Side-chain changes in an antibody Fv modelled against a GntR-family regulator

An arginine in a target loop, with another arginine on either side of it, is the most distinctive residue of this site. The target is a GntR-family transcriptional regulator from Actinomycetes, possibly a single domain of it. All structures and binding outcomes described here come from computer prediction, not from experiment.

Target sequence: MDSSPAPELFHAPDHDSSTPVFTQLREQLLEAIAAGRARAGDRLPTVRALAERLGVAPNTVAKTFRLLEQEGVVETRRRLGTFVAATSDDPVAAAAERAAGEFVRYCAGLGLTPAETVELVSRAAERPR

Starting Fv: VH: QVQLQQSGAELMKPGASVKISCKSTGYTFTDFYMEWIKQRPGHGLEWIGEIDPEDGVTNYNEKFKGKATFTADTSSNTAYMQLSSLTFEDSAVYYCARGPGRGSSYSMNYWGQGTSVTVSS VL: DIVMTQSPSSLSASLGGRVTITCKASQDVILLLGWYQHRPGKGPRLLIHYLEELVPGIPSRFSGGGSGRDYSFNISNLEPEDIATYYCLQSDGLDTFGGGTKLEIK

Backbone model:
């Protein structure tokens, strides 16, 4: 009977470190992604399950997940959980892709074609003053 | 500019049904849940439930199952709530609000102006 | 079902003053707490989400915080437009509002 396997993505933080616990957990996930142990679409443990397993406050885990989401490393799916984002191996690229997707959907809602949307972005990038 | 425009006030008789509309502008309608909230005179806000306009999936507060029915029309960017078998307890102001969506938190950041429903014999 | 107990139910305070409103949850809602303002004649407005994050455009005289099951909301430098009813909302489970706090300014 296996009651509590070691986390593939997360391990207990060092409470004696000067590095905040949420920063340690964030770095653990980034390292797991870089090493290929976590991949796009992988589901993270729930906040409550991870907090219980690691012996940390649930709000610390929640802050970690919110930071990772803001960086585009993970994606929260309402009521389904939190997942490794499709472009998580480069947080800057992930943030940029999320913003671009939102813009593309916004432009589609205005009736623009993909080609027209690309032209808009090209013009915006050419130094508007 | 995100805006949610609700249909006008309704005066109804007990036992009837009413359908409230919430028209969205200024954002991608299918990217966000639509939330519905009730406020009876002299009472606080009460969450009724939500609909995902993308696939029509709904979640209801158990208290309102059988009372409220949500639909969404993506061609008109309009969400609807139907209240059935009206009673005096259904007299309230009803709000729609834009809920969580892509890249958004668990919060209702834009609200409609409210629709007053009065049930009177 | 997460029960939110908000207190006080009403408050009276002076212009320029400070007030504190509290919500107690039946369980920790893990950052998924927001504060809403409902002014007379207007629709509700989100002020704070994720426990303490101020929504863009909301004045910094509004603040929130708390831990465990005890959450607080503060308004400093009270202004006449702050006359409203204030609600906490948890979104960890099915959404649940607190009972509301009606604020009057003398």
């Amino acid at each position: 009977m296996d009651s509590s396997p070691a986390p593939e993505l997360f391990h207990a933080p060092d409470h004696d470190s000067s590095t905040p616990v949420f920063t340690q957990l964030r770095e653990q996930l980034l390292e797991a992604i870089a090493a290929g142990r976590a991949r796009a679409g992988d589901r993270l443990p729930t906040v409550r399950a991870l907090a219980e397993r690691l012996g940390v406050a649930p709000n610390t885990v929640a802050k970690t997940f919110r930071l990772l989401e803001q960086e585009g490393v993970v994606e929260t799916r309402r009521r389904l959980g939190t997942f490794v984002a499709a472009t998580s191996d480069d947080p800057v690229a992930a943030a940029a892709e999320r913003a671009a997707g939102e813009f593309v959907r916004y432009c589609a809602g205005l009736g623009l074609t993909p080609a027209e949307t690309v032209e808009l972005v090209s013009r915006a990038a050419e130094r508007p003053r | 500019q995100v805006q949610l425009q609700q249909s006008g006030a309704e005066l109804m008789k007990p036992g009837a049904s009413v359908k409230i509309s919430c028209k969205s502008t200024g954002y991608t309608f299918t990217d966000f849940y639509m939330e519905w909230i009730k406020q009876r005179p002299g009472h606080g806000l009460e969450w009724i439930g939500e609909i995902d306009p993308e696939d029509g999936v709904t979640n209801y507060n158990e208290k309102f199952k059988g009372k409220a029915t949500f639909t969404a029309d993506t061609s008109s960017n309009t969400a609807y709530m139907q209240l059935s078998s009206l009673t005096f307890e259904d007299s309230a102001v009803y709000y729609c609000a834009r809920g969580p969506g892509r890249g958004s938190s668990y919060s209702m950041n834009y609200w409609g102006q409210g629709t007053s429903v009065t049930v009177s014999s | 079902d997460i029960v939110m107990t908000q207190s006080p139910s009403s408050l009276s305070a002076s212009l320029g003053g400070r007030v504190t409103i509290t919500c107690k949850a039946s369980q920790d809602v893990i950052l998924l707490l927001g504060w809403y303002q409902h002014r007379p004649g207007k629709g509700p407005r989100l002020l704070i989400h994720y426990l303490e994050e101020l929504v863009p455009g909301i004045p910094s005289r509004f603040s929130g915080g708390g831990s465990g099951r005890d959450y607080s909301f503060n308004i400093s430098n009270l202004e006449p437009e702050d006359i409203a009813t204030y609600y906490c909302l948890q979104s960890d489970g099915l959404d649940t509002f607190g009972g509301g706090t009606k604020l009057e300014i003398k």

Numbering runs sequentially along each chain and follows no antibody scheme. The loop arginine is target Arg78. In the starting model, heavy-chain Tyr33 and Tyr106 lie against it, and heavy-chain Glu50 pairs with target Arg79. The light chain covers the target's helices, including Arg48, Pro58 and Arg66. Each variant is compared with the parent sequence, meaning the best design up to that point.

1. The first variant combines heavy-chain G26K in CDR-H1 with light-chain L31F in CDR-L1. Gly26 has no regular contact with the target, while Leu31 rests against target Ala62 and Lys63. Predicted binding is reduced, and the starting sequence is kept. The complex cannot be modelled with confidence, so no contacts explain the result. The ring may be too bulky beside the helix, but the lost glycine could equally be responsible.

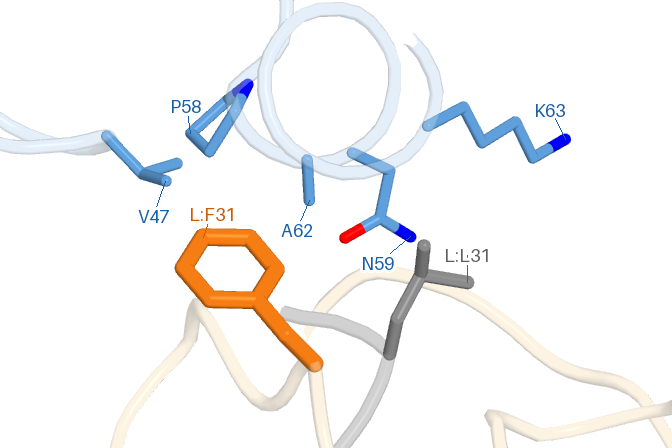
Light-chain L31F, overlaid on the parent pose near target Ala62 and Lys63, with the old side chain gray, the new one orange and target residues blue. Throughout, dashed lines are the polar contacts of just the one model drawn; only those that persist from model to model count as bonds in the text.

2. Heavy-chain T28L and T30R replace CDR-H1 threonines that do not engage the target. Predicted binding is essentially unchanged, and neither change is retained. The new residues also stay out of contact, although the Fv settles differently. Heavy-chain Tyr106 leaves target Thr76 and Arg78, while light-chain Asp95 pairs with Arg78 and heavy-chain Ser105 hydrogen-bonds to target Arg66. These exchanges may roughly cancel.

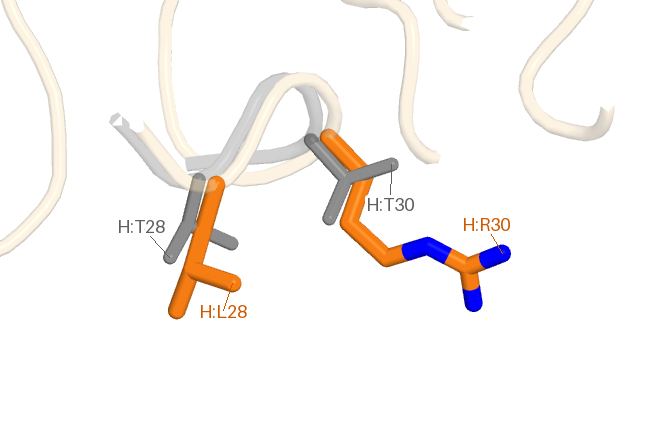
Heavy-chain T28L and T30R, with the parent overlaid on the new pose and no target residue close enough to draw.

3. Heavy-chain G101K and S107D alter CDR-H3, where neither Gly101 nor Ser107 makes a lasting target contact. The result is a predicted gain, and this variant becomes the parent sequence. Lys101 forms a backbone-to-backbone hydrogen bond with target Arg78, while Asp107 remains out of contact. The backbones of heavy-chain Gly103 and Ser104 now bond to target Glu69, though heavy-chain Tyr106 loses target Thr76. The loop may adopt a better-fitting shape, but neither change can be credited alone.

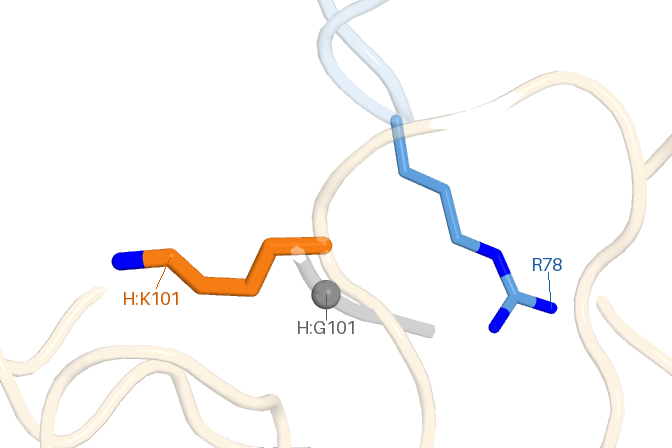
Heavy-chain G101K beside target Arg78, with the parent overlaid on the new pose.

4. Light-chain E53Q changes a CDR-L2 glutamate that forms a salt bridge with target Arg66. A large predicted loss follows, and Glu53 stays. Gln53 has no consistent contact with the target. Because glutamine is nearly the same size as glutamate but neutral, the negative charge is probably what this position contributes.

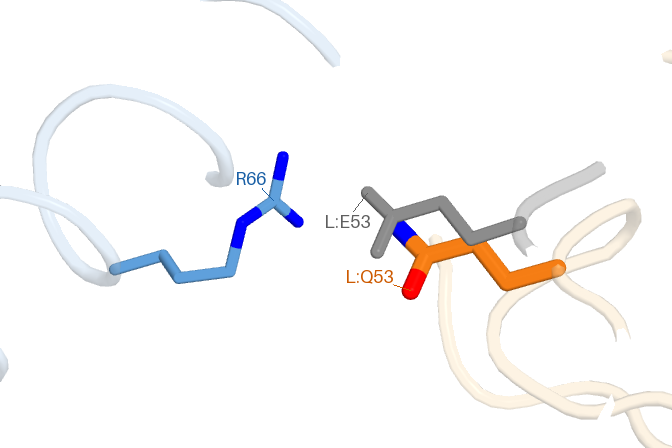
Light-chain E53Q and target Arg66.

5. Heavy-chain Y106W enlarges the CDR-H3 ring that lies against target Arg78. The variant is about level with the parent by the score and is not adopted. Trp106 touches both Arg78 and target Thr76. Heavy-chain Ser104 gains a hydrogen bond to target Arg66, while light-chain Leu94 loses contact with target Arg79. There appears to be room for the larger ring, but no net benefit from it.

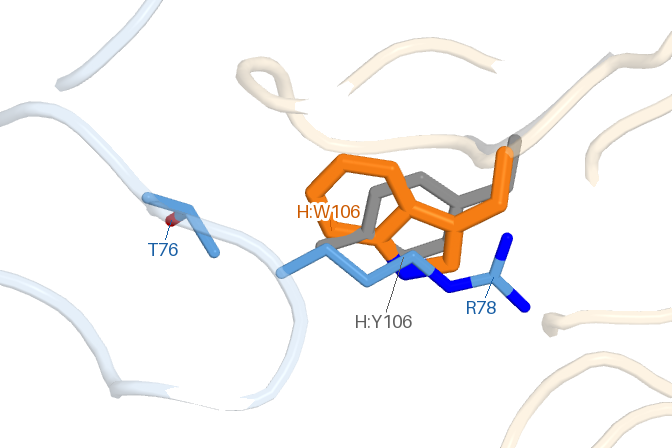
Heavy-chain Y106W with target Thr76 and Arg78.

6. Heavy-chain N109D adds a negative charge at a CDR-H3 position with no direct hold on the target. Predicted binding is improved, and the change is carried forward. Asp109 makes no steady contact either. Elsewhere, heavy-chain Ser104 hydrogen-bonds to target Arg66 and the backbone of light-chain Ser91 bonds to target Arg78, while light-chain Leu94 leaves target Arg79. The effect is presumably indirect, through loop shape or longer-range attraction to the basic site.

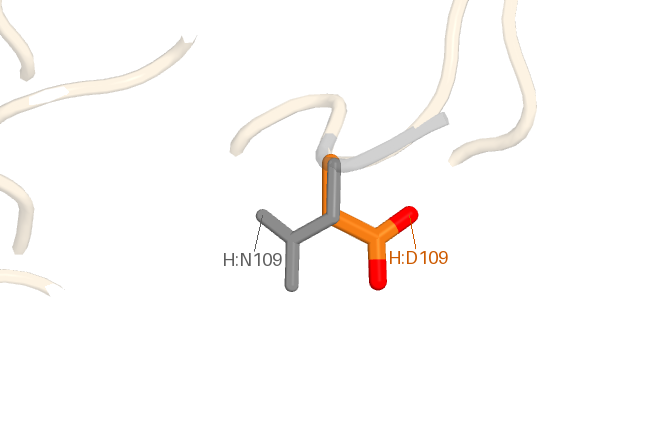
Heavy-chain N109D, with the parent overlaid on the new pose and no target residue within drawing range.

7. Light-chain E53K reverses the charge of the glutamate paired with target Arg66. This variant is far inferior by the score and is discarded. Lys53 does not engage the target, and the Fv moves. Heavy-chain Tyr33 and Lys101 lose their contacts with target Arg78, and new contacts from heavy-chain Trp47 and Pro100 evidently do not compensate. As with glutamine, loss of the salt bridge is the likely cause, perhaps compounded here by repulsion.

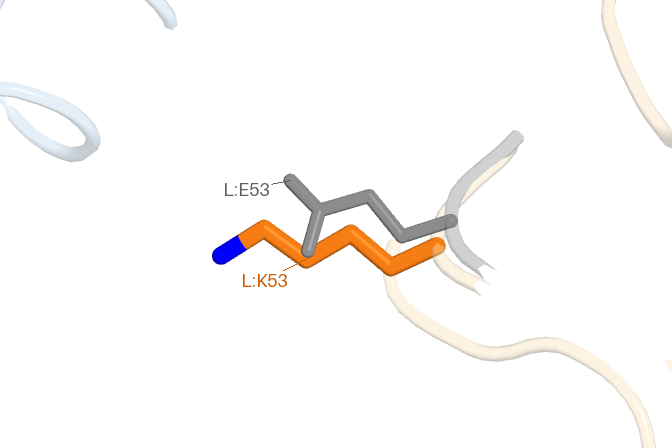
Light-chain E53K, with the parent overlaid on the new pose and no target residue near enough to show.

8. Light-chain I30V shortens a CDR-L1 side chain that sits against target Val47, Arg48 and Pro58. The outcome is a predicted loss, so isoleucine is kept. Val30 reaches only Pro58. Light-chain Leu31 picks up target Ala62, but the bond from light-chain Ser91 to target Arg78 disappears. Isoleucine's extra carbon probably helps span this largely nonpolar patch.

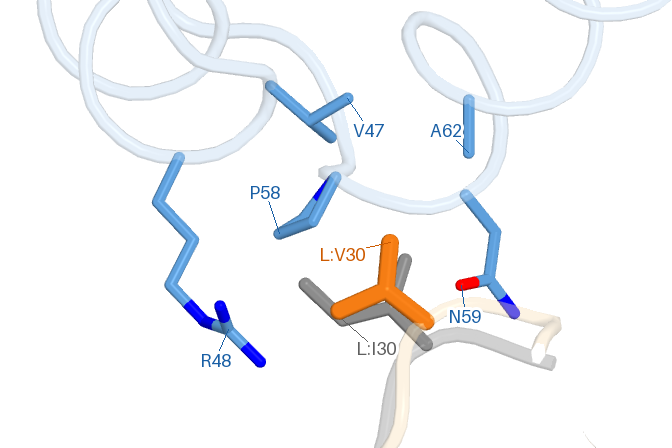
Light-chain I30V among target Val47, Arg48 and Pro58.

9. Heavy-chain Y106F removes the hydroxyl from the ring next to target Arg78. Predicted binding is reduced, and the parent sequence stands. Phe106 still touches Arg78 and adds target Thr76, while the backbone of heavy-chain Ser104 loses its bond to target Glu69. Since tryptophan is tolerated, a ring bearing a polar group may suit this position, although the ring's own contacts do not explain the loss.

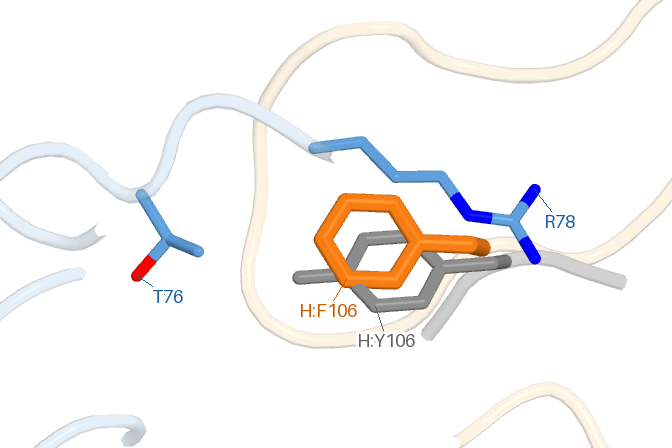
Heavy-chain Y106F with target Thr76 and Arg78.

10. Heavy-chain E50Y replaces the CDR-H2 glutamate that, in the current parent, forms salt bridges with target Arg78 and Arg79. Predicted binding falls sharply, and the change is dropped. Tyr50 leans against Arg79 but offers no charge to either arginine, and light-chain Ser91 loses its bond to Arg78. Contact with a ring seems a poor substitute for a carboxylate serving neighbouring positive charges.

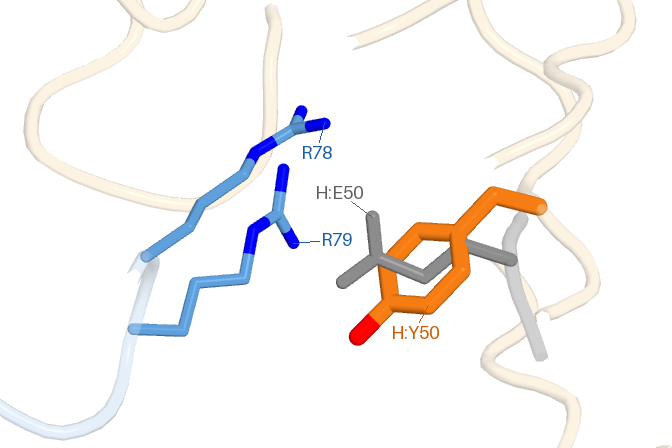
Heavy-chain E50Y with target Arg78 and Arg79.

11. Heavy-chain K101L is paired with light-chain E53D. Lys101 bonds through its backbone to target Arg78, and Glu53 forms the salt bridge with target Arg66. The variant is inferior by the score, and neither change is kept. Both interactions survive, so the backbone bond does not require lysine. However, heavy-chain Ser104 loses its hydrogen bonds to target Arg66 and Glu69, and light-chain Ser91 releases Arg78. Either the shorter acid or the leucine could disturb this network.

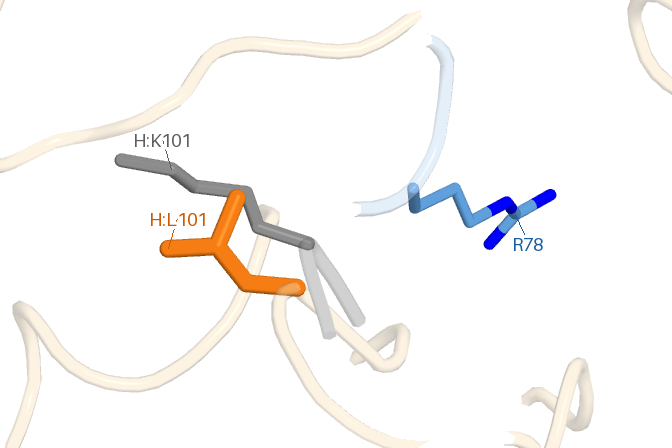
Heavy-chain K101L beside target Arg78.

12. Heavy-chain E50I puts a branched hydrophobic residue in place of the glutamate that pairs with target Arg78 and Arg79. The predicted loss is large, and Glu50 remains. No reliable bound arrangement emerges for this variant. Taken with the tyrosine result, this suggests that the position needs its negative charge.

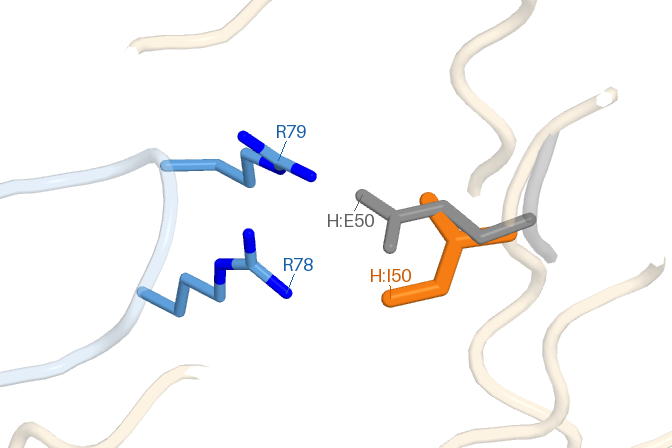
Heavy-chain E50I, overlaid on the parent pose near target Arg78 and Arg79.

13. Heavy-chain R102Y changes a CDR-H3 arginine that forms a salt bridge with target Glu75 but also lies near the like charge of target Arg77. Predicted binding is reduced, so the arginine is retained. Tyr102 touches both target residues without the ion pair, and the bond from light-chain Ser91 to target Arg78 is lost. Attraction to Glu75 apparently outweighs any repulsion from Arg77.

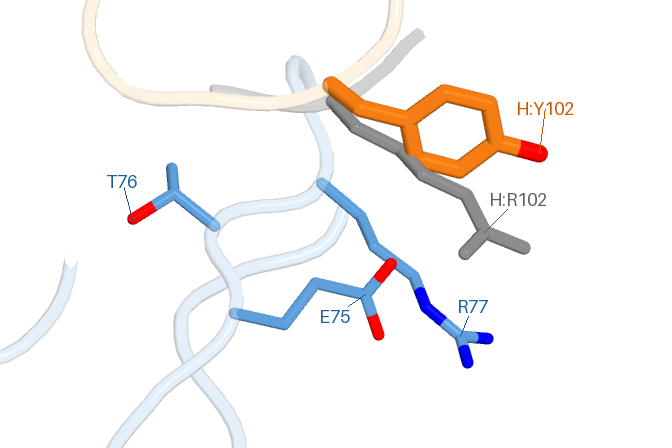
Heavy-chain R102Y with target Glu75, Thr76 and Arg77.

14. This variant combines light-chain Y50Q in CDR-L2 with light-chain D95W in CDR-L3. Tyr50 lies against target Arg66, and Asp95 forms a salt bridge with target Arg78. It proves far inferior by the score and is set aside. Gln50 only grazes Arg66, heavy-chain Ser104 loses that arginine too, and Trp95 touches Arg78 without balancing its charge. Both arginines seem less well held, and the loss cannot be divided between the changes.

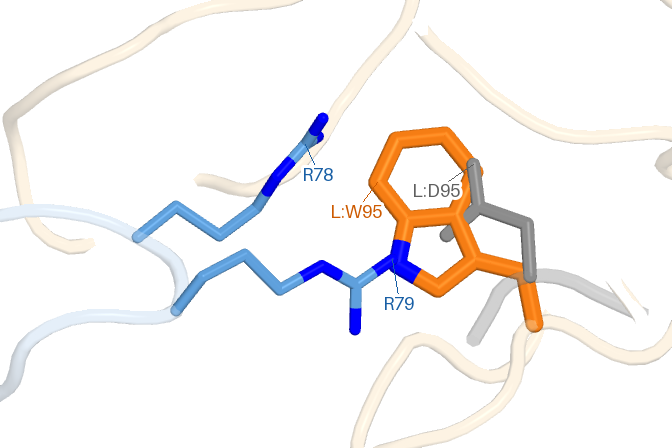
Light-chain D95W with target Arg78 and Arg79.

15. Heavy-chain Y33D exchanges the CDR-H1 ring resting against target Arg78 and Arg79 for a short acid. A large predicted loss results, and Tyr33 is kept. Despite its complementary charge, Asp33 makes no stable target contact. It is probably too short to reach the arginines, whereas tyrosine gives their long side chains a broad surface to lie on.

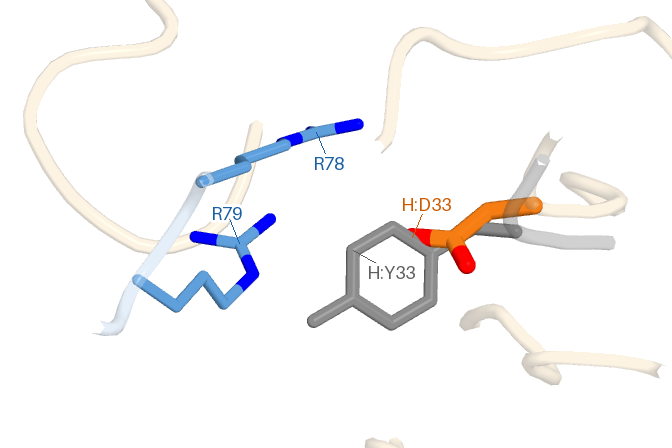
Heavy-chain Y33D with target Arg78 and Arg79.

16. Light-chain V55E introduces an acid at a CDR-L2 position where valine has no regular target contact. The variant is superior by the score and becomes the parent sequence. Glu55 also stays clear of the target, and the backbone of heavy-chain Ser104 loses its bond to target Glu69. The contacts therefore do not explain the gain. As with N109D, general attraction to the basic surface is plausible.

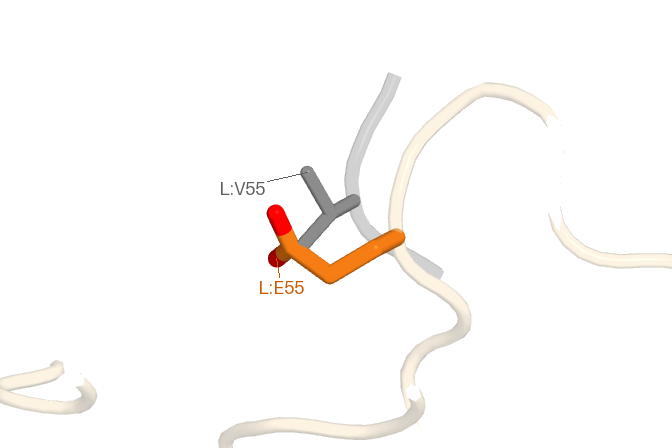
Light-chain V55E, with no target residue close enough to draw.

17. Heavy-chain G103A is combined with light-chain I30F. Gly103 in CDR-H3 forms a backbone-to-backbone hydrogen bond with target Thr76, and Ile30 contacts target Val47, Arg48 and Pro58. Predicted binding is greatly reduced, and both changes are rejected. Ala103 merely brushes target Glu69 and Thr76, and the backbone bond is gone. Phe30 keeps Arg48 and Pro58 but loses Val47, while light-chain Asp28 loses its bond to Arg48. Added bulk may spoil the fit at either position or both.

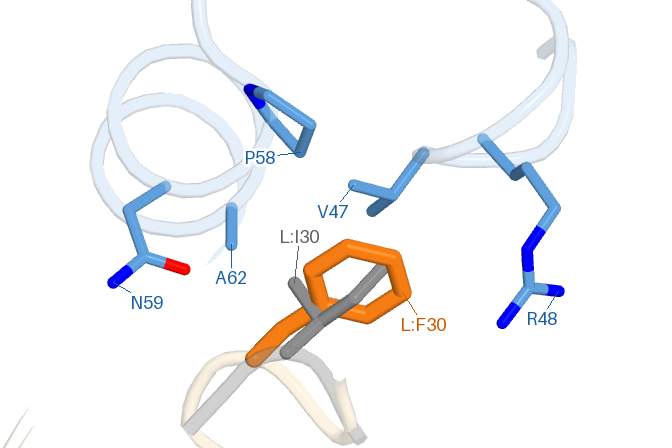
Light-chain I30F among target Val47, Arg48 and Pro58.

The best design overall is variant 16, which carries heavy-chain G101K, S107D and N109D and light-chain V55E. It is far superior to the starting Fv by the score, and its interface is predicted with confidence.

Final Fv: VH: QVQLQQSGAELMKPGASVKISCKSTGYTFTDFYMEWIKQRPGHGLEWIGEIDPEDGVTNYNEKFKGKATFTADTSSNTAYMQLSSLTFEDSAVYYCARGPKRGSSYDMDYWGQGTSVTVSS VL: DIVMTQSPSSLSASLGGRVTITCKASQDVILLLGWYQHRPGKGPRLLIHYLEELEPGIPSRFSGGGSGRDYSFNISNLEPEDIATYYCLQSDGLDTFGGGTKLEIK

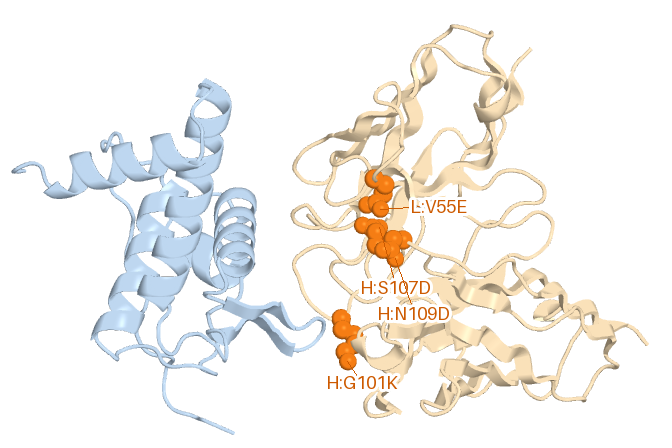
The whole final complex, with the target pale blue, the Fv pale orange and side chains that differ from the start as orange spheres.

The predictions favor a binder that meets this target's arginines with both acids and aromatic rings. Target Arg78 is the centre, paired with heavy-chain Glu35 and Glu50 and light-chain Asp95, and flanked by heavy-chain Tyr33 and Tyr106. Glu50 and Tyr33 also hold target Arg79, and losing either carries a large predicted cost. Heavy-chain position 106 accepts tyrosine or tryptophan better than phenylalanine. Target Arg66 calls for an acid at light-chain position 53, supported by light-chain Tyr50, and target Arg48 pairs with light-chain Asp92.

Elsewhere, the models prefer isoleucine at light-chain position 30 for the patch around target Val47 and Pro58, and arginine at heavy-chain position 102 opposite target Glu75. CDR-H3 bonds to the target backbone through positions 101 and 103, so Gly103 is prudently kept, though it is never changed alone. Added acids just outside the contact surface, at heavy-chain position 109 and light-chain position 55, improve predicted binding. The changes to avoid are neutralizing or reversing an acid paired with an arginine, shortening light-chain Ile30, and trading a well-placed ring for an acid that makes no contact.